Scientist: The target is a DUF465 domain-containing protein from Saprospirales: MENVKIKDERIARISDLLEQIQSVDEMISLHEDKGDQEDLMLIQYKYRREQFLGELKEKLQELNINPSDLIAA

The starting nanobody, numbered sequentially, is: QLQLVESGGGLVQPGGSLRLSCEASGFTVSGSEMGWYRQAPGKQRELVAYIPVGGSPAYADSVKGRFTISRDNAKNTVYLQMNSLRPEDTAIYYCAKDDWGRKDPFAAYWGKGTPVTVSS

Predicted structure:
């Protein structure tokens, strides 16, 4: 139970992060498709995306998935 | 208990200035993504200024050069200095703390707003 709970929490957060990135990417695409290149919301969404990717990297490292492996692939 | 209390709104003539304040409690502004939004009658709420934890403030094109967002960590307060105000700046102004660490990446905590009227 304790070991499963810790592993479930890390995997659960990774799943949430992937969904969060997808949601933000949909909004980025919508704003870029409208040709609104200077939209403050676009700047904010790109910043959020960077933060989610950073957290995803940390969570993957906790599962022994190296960031360098992702870059080399 | 998270709370955001805006103040400093009012009636001002075109070309005038106002300084909005957002006093936070229950969290630190220094560790938070903070923004100012506004909503004019009949329009959607729009982000006008944004100050991330790391990095530089950013502004909507409509307010660049006229508005400045800042924070005072000692007072746990975020400010919006509004200069060269125009009638189209008339709106209810809301302070917001982003809460995108939760499942919903668009979640935020909002204040009740402070009305700003720019009219001759």
């Amino acid at each position: 139970m304790e070991n499963v709970k810790i592993k479930d929490e890390r995997i659960a957060r990774i799943s949430d992060l992937l969904e969060q990135i997808q949601s933000v990417d949909e909004m980025i695409s919508l704003h870029e498709d409208k040709g609104d290149q200077e939209d403050l919301m676009l700047i904010q969404y790109k910043y959020r995306r960077e933060q989610f990717l950073g957290e995803l990297k940390e969570k993957l490292q906790e599962l022994n998935i190296n960031p360098s492996d992702l870059i080399a692939a | 208990q998270l709370q955001l209390v805006e103040s400093g709104g009012g009636l001002v003539q075109p070309g005038g200035s106002l300084r909005l304040s957002c006093e936070a409690s229950g969290f630190t502004v220094s560790g938070s993504e903070m923004g100012w939004y506004r909503q004019a009658p009949g329009k959607q709420r729009e982000l006008v200024a944004y100050i991330p934890v790391g990095g530089s403030p950013a502004y909507a094109d409509s307010v660049k050069g006229r508005f400045t967002i800042s924070r005072d960590n000692a007072k746990n307060t975020v400010y919006l200095q509004m200069n060269s105000l125009r009638p189209e700046d008339t709106a209810i102004y809301y302070c917001a703390k982003d809460d995108w660490g939760r499942k919903d990446p668009f979640a935020a905590y909002w204040g009740k707003g402070t009305p700003v009227t720019v009219s001759s």

Colleague: All structures and binding effects here are computed rather than measured, and may be mistaken.

Scientist: Is it true that the binder's G55R variant binds more poorly than the start?

Colleague: No, it is predicted to bind far more strongly. The start has no reliable pose, whereas this CDR2 arginine rests against target Y47 and forms a salt bridge with E50. A side chain reaching both probably anchors the loop as glycine cannot. This variant becomes the template.

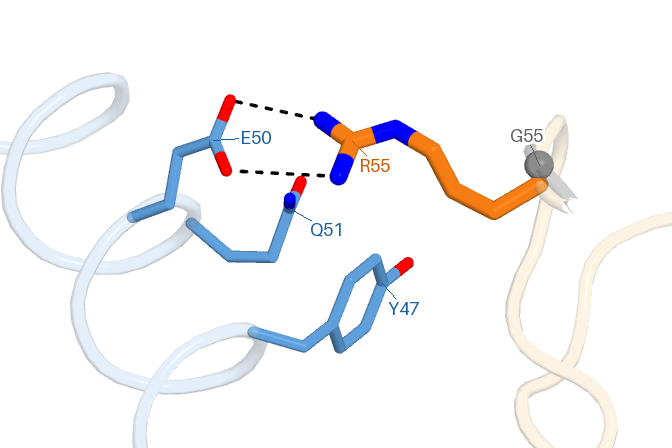
G55R with target Y47, E50 and Q51, showing the old residue in gray, the new in orange and the target's in blue. Throughout, dashed lines are the polar contacts of just the one model drawn; some don't hold up in repeat predictions, and the text doesn't count them.

Scientist: Does binding get worse or better with E33M?

Colleague: Worse, by prediction. In CDR1, glutamate hydrogen-bonds to target Y47. Methionine touches Y47, R48 and Q51 but loses that bond, and binder W100 loses contacts with target Q20 and R48. The added packing apparently cannot compensate, so E33 stays.

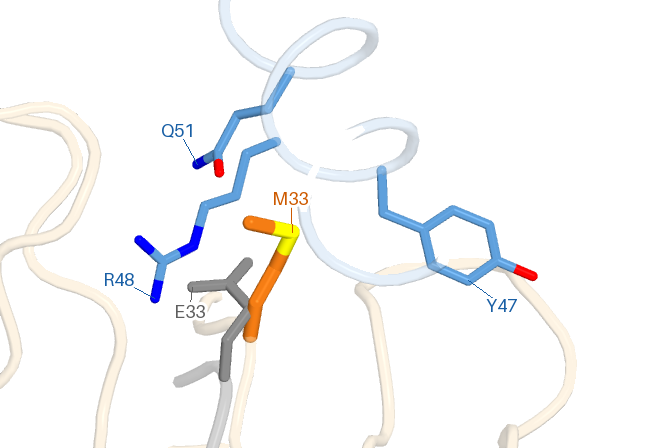
E33M with target Y47, R48 and Q51.

Scientist: What happens if we go with R102S?

Colleague: Predicted binding improves, and the template takes the change. Either CDR3 residue bonds to target Q20 through its backbone, so the long side chain seems dispensable. Binder D98 gains packing against target R48, and binder K103 replaces W100 in bonding to Q20, although binder P105 leaves target S23. Serine may let the loop settle better.

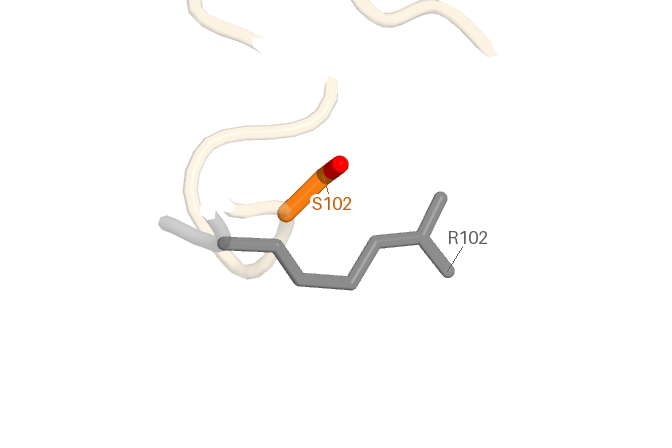
R102S, with no target residue near enough to draw.

Scientist: Would D98Y together with P105G weaken binding?

Colleague: Yes, greatly in the prediction, which finds no dependable pose. In the template's CDR3, D98 pairs with target R48, while P105 nestles against target Q20, V24 and F52. Losing the charge or proline's rigidity could be responsible; this variant cannot separate them.

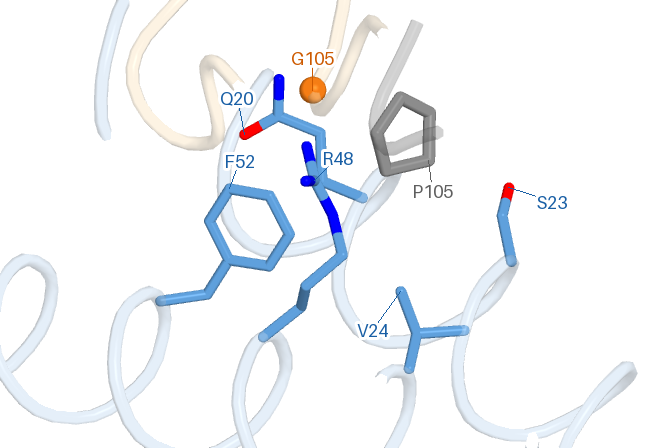
P105G laid onto the template's pose, with target Q20, S23, V24, R48 and F52.

Scientist: Is binding better or worse with A107K?

Colleague: Far worse, as modelled. This CDR3 alanine grazes target R48; lysine finds no lasting contact, and binder D98 stops packing against R48. A long, positive side chain may sit poorly beside that arginine.

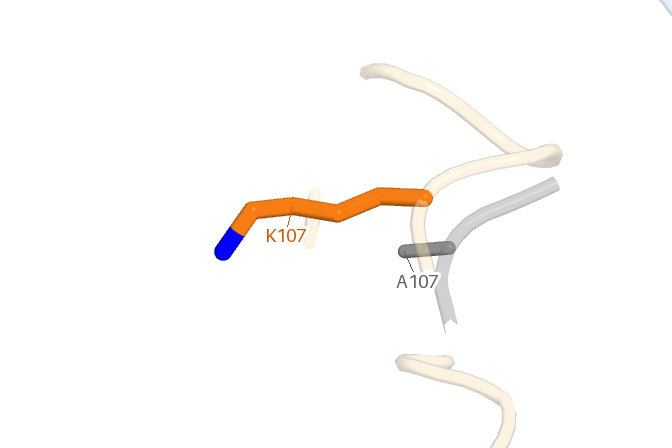
A107K, with no target residue near enough to draw.

Scientist: What if we make D99S and F106W?

Colleague: Predicted binding falls sharply, leaving no reliable pose. In the template's CDR3, D99 only brushes target R48, but F106 covers target S23, V24, M27 and Y45. Tryptophan may be too large for that mostly nonpolar patch, though either change could be to blame.

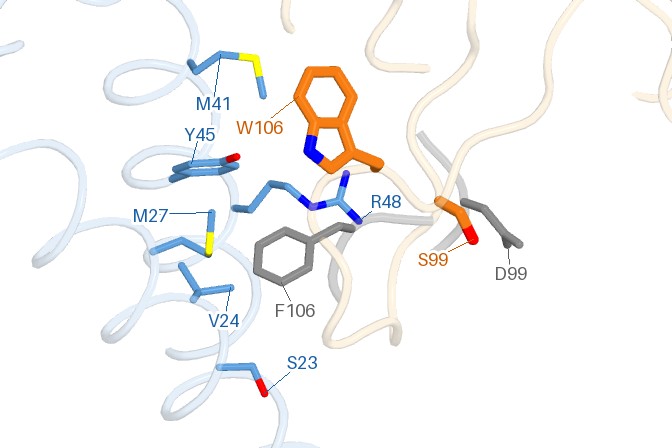
F106W and D99S laid onto the template's pose, with target S23, V24, M27, M41, Y45 and R48.

Scientist: Does the variant with Y50F and A107L bind more poorly than the template?

Colleague: Yes, that is the prediction. In CDR2, phenylalanine keeps tyrosine's contacts with target Q44 and Y47 and adds L40 and I43, while leucine loses alanine's light touch on target R48. Among other shifts, binder E33 trades its hydrogen bond to target Y47 for bonds to Q44 and R48. That rearrangement may be costly, but neither change is isolated.

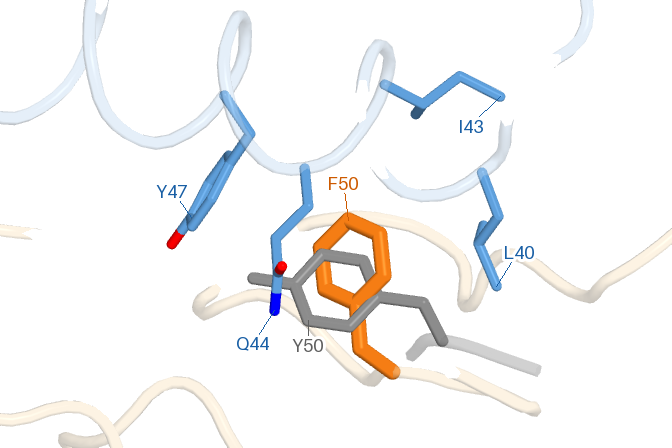
Y50F with target L40, I43, Q44 and Y47.

Scientist: Which way does binding go with W100D?

Colleague: It is expected to be far worse. The CDR3 tryptophan spreads across target Y47, R48, Q51 and F52. Aspartate offers only a salt bridge to R48, apparently a poor exchange for a broad ring lying against a helix.

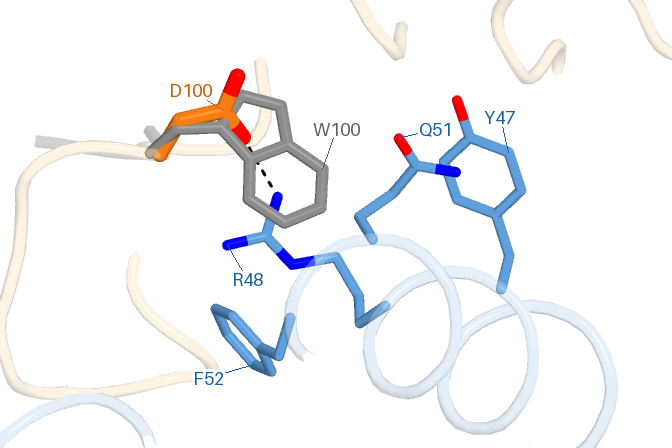
W100D with target Y47, R48, Q51 and F52.

Scientist: What happens with R55Y?

Colleague: Predicted binding is roughly unchanged, so the template keeps arginine. Tyrosine also lies against target Y47, and replaces the salt bridge to E50 with a hydrogen bond. Packing plus a polar contact seems sufficient, even without a positive charge.

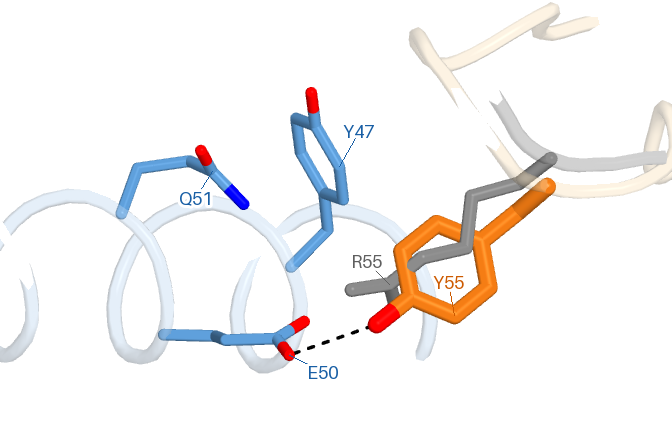
R55Y with target Y47, E50 and Q51.

Scientist: Should I expect weaker binding from Y59D?

Colleague: No, computed binding is comparable, and Y59 stays. Either CDR2 residue only skims target L40, suggesting a peripheral position. Binder Y50 and A60 gain contact with L40, while binder A58 leaves target I43.

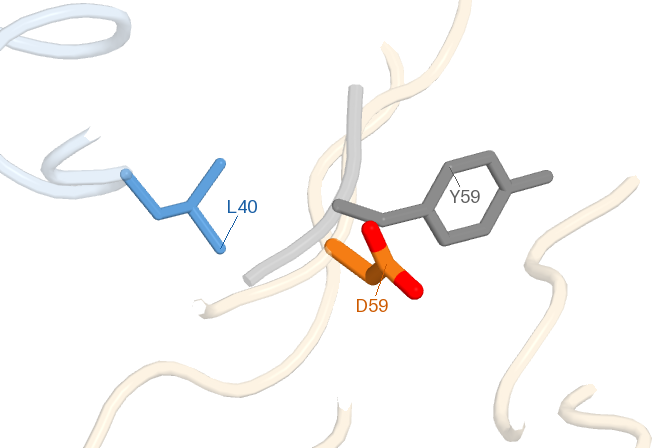
Y59D with target L40.

Scientist: Does D98F help or hurt?

Colleague: It hurts predicted binding badly. Phenylalanine leans on target Q44, giving up aspartate's packing and salt bridge with R48. Binder E33 also loses its bond to target Y47, and framework residues Y37 and L47 lose contacts with target Q44. Together with the variant containing D98Y, this suggests the negative charge helps position the binder.

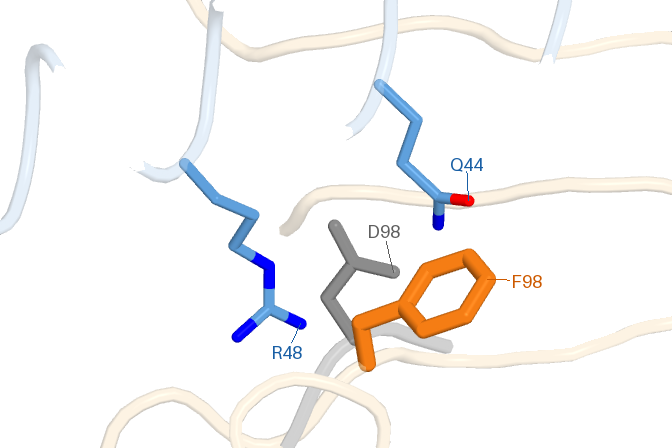
D98F with target Q44 and R48.

Scientist: What does A58L do to binding?

Colleague: Very little, as modelled, so alanine remains. This CDR2 position switches from target I43 to L40, plausibly an even hydrophobic trade. Binder D98 also stops packing against target R48, so that loss alone need not be costly.

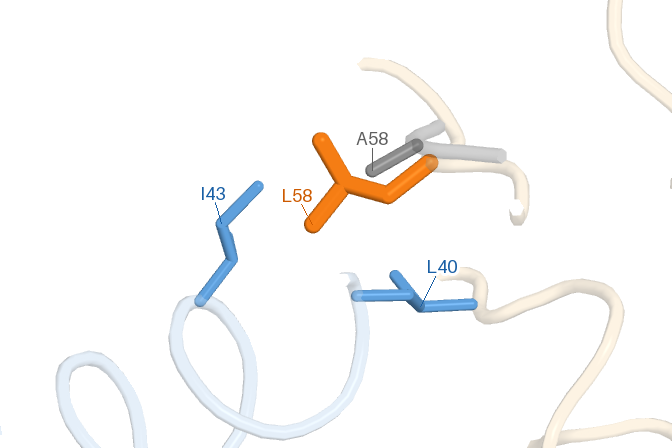
A58L with target L40 and I43.

Scientist: Is the K103G variant a poorer binder than the template?

Colleague: Yes, it is predicted to be far poorer. The CDR3 lysine lies against target D16 and bonds to Q20 through its backbone. Glycine hardly reaches Q20, although binder G101 picks up a bond there. Lost packing and a floppier loop could both contribute.

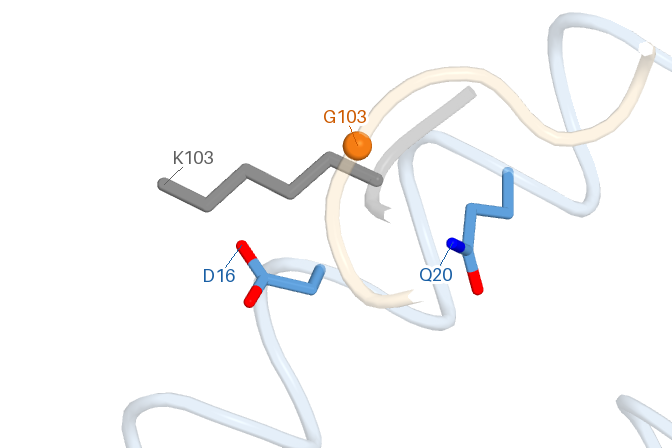
K103G with target D16 and Q20.

Scientist: Is P105L better or worse for binding?

Colleague: Much worse, the prediction says. Leucine keeps contact with target V24 and F52 and the backbone bond to R48, but shifts from Q20 to S23. Binder K103 loses its bond to target Q20, and binder F106 leaves target S23. Proline's ring probably shapes the loop, which also fits the variant containing P105G.

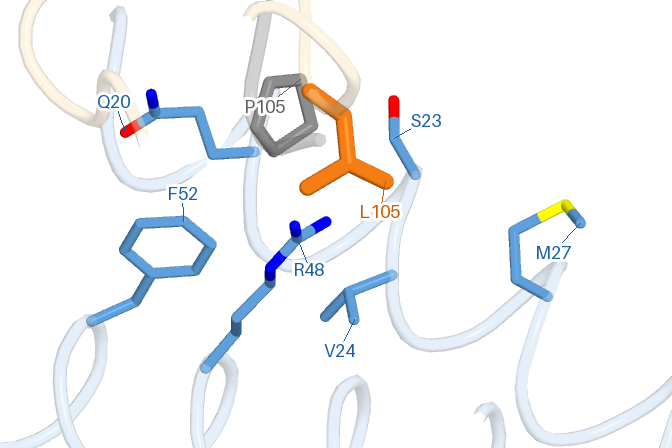
P105L with target Q20, S23, V24, M27, R48 and F52.

Scientist: What happens if we combine G101S and A108N?

Colleague: Modelled binding improves, and both CDR3 changes enter the template. Position 101 has no stable target contact before or after. Asparagine hydrogen-bonds to target R48 where alanine made no lasting contact, and binder F106 gains a backbone bond to the same arginine. Those bonds may explain the gain, but serine could contribute through loop shape.

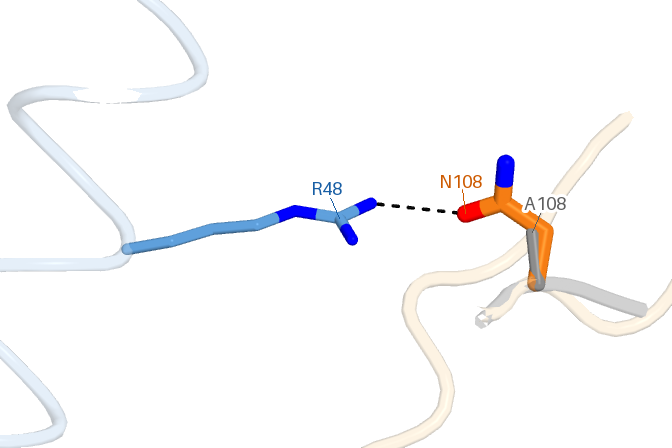
A108N with target R48.

Scientist: Is it true that D104Y weakens binding?

Colleague: Yes, according to the prediction. Both CDR3 residues merely graze target Q20. Binder P105 gains contact with target S23, but binder F106 loses its backbone bond to target R48, so the cost may be indirect.

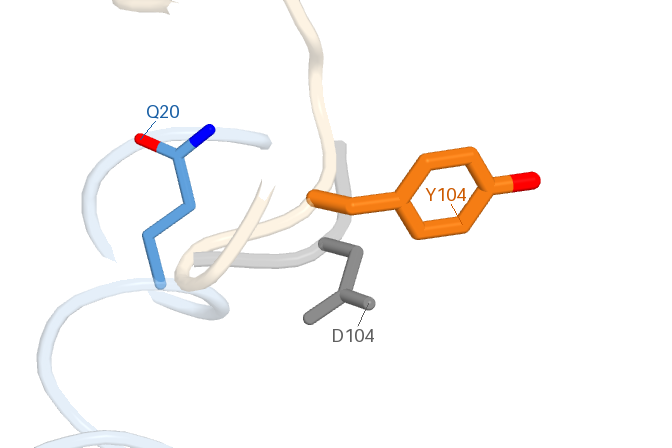
D104Y with target Q20.

Scientist: Which design comes out best overall?

Colleague: The one carrying G55R, G101S, R102S and A108N. It is predicted to bind far better than the start, with moderate confidence in its interface: QLQLVESGGGLVQPGGSLRLSCEASGFTVSGSEMGWYRQAPGKQRELVAYIPVGRSPAYADSVKGRFTISRDNAKNTVYLQMNSLRPEDTAIYYCAKDDWSSKDPFANYWGKGTPVTVSS

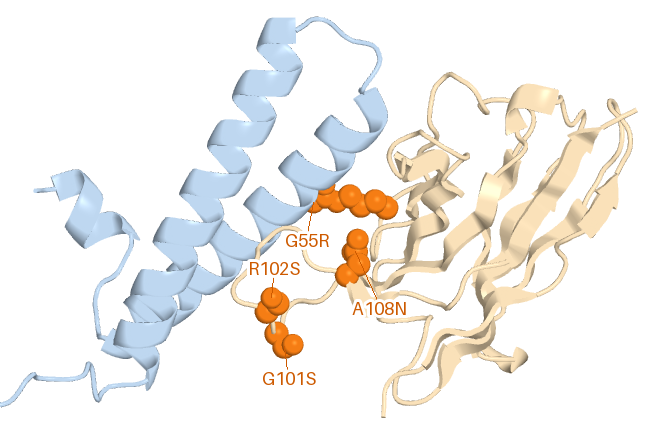
The final complex, with the target pale blue, the binder pale orange and side chains differing from the start as orange spheres.

Scientist: So what does this target want from a binder?

Colleague: The predictions favor polar partners around target R48: an acid at binder 98, a hydrogen-bonding side chain at 108, and the backbone of 105 to 107. Binder W100, P105 and F106 supply rings that cover the neighboring helical surface, while K103 reaches target D16 and serine suits 102. Around target Y47, they favor binder E33's hydrogen bond and, at 55, an arginine or tyrosine that also reaches target E50.

Binder positions 58 and 59 appear more tolerant. The predictions argue against an aromatic residue at 98, methionine at 33, removing the ring at 100 or 105, glycine at 103, and added bulk at 104 or 107.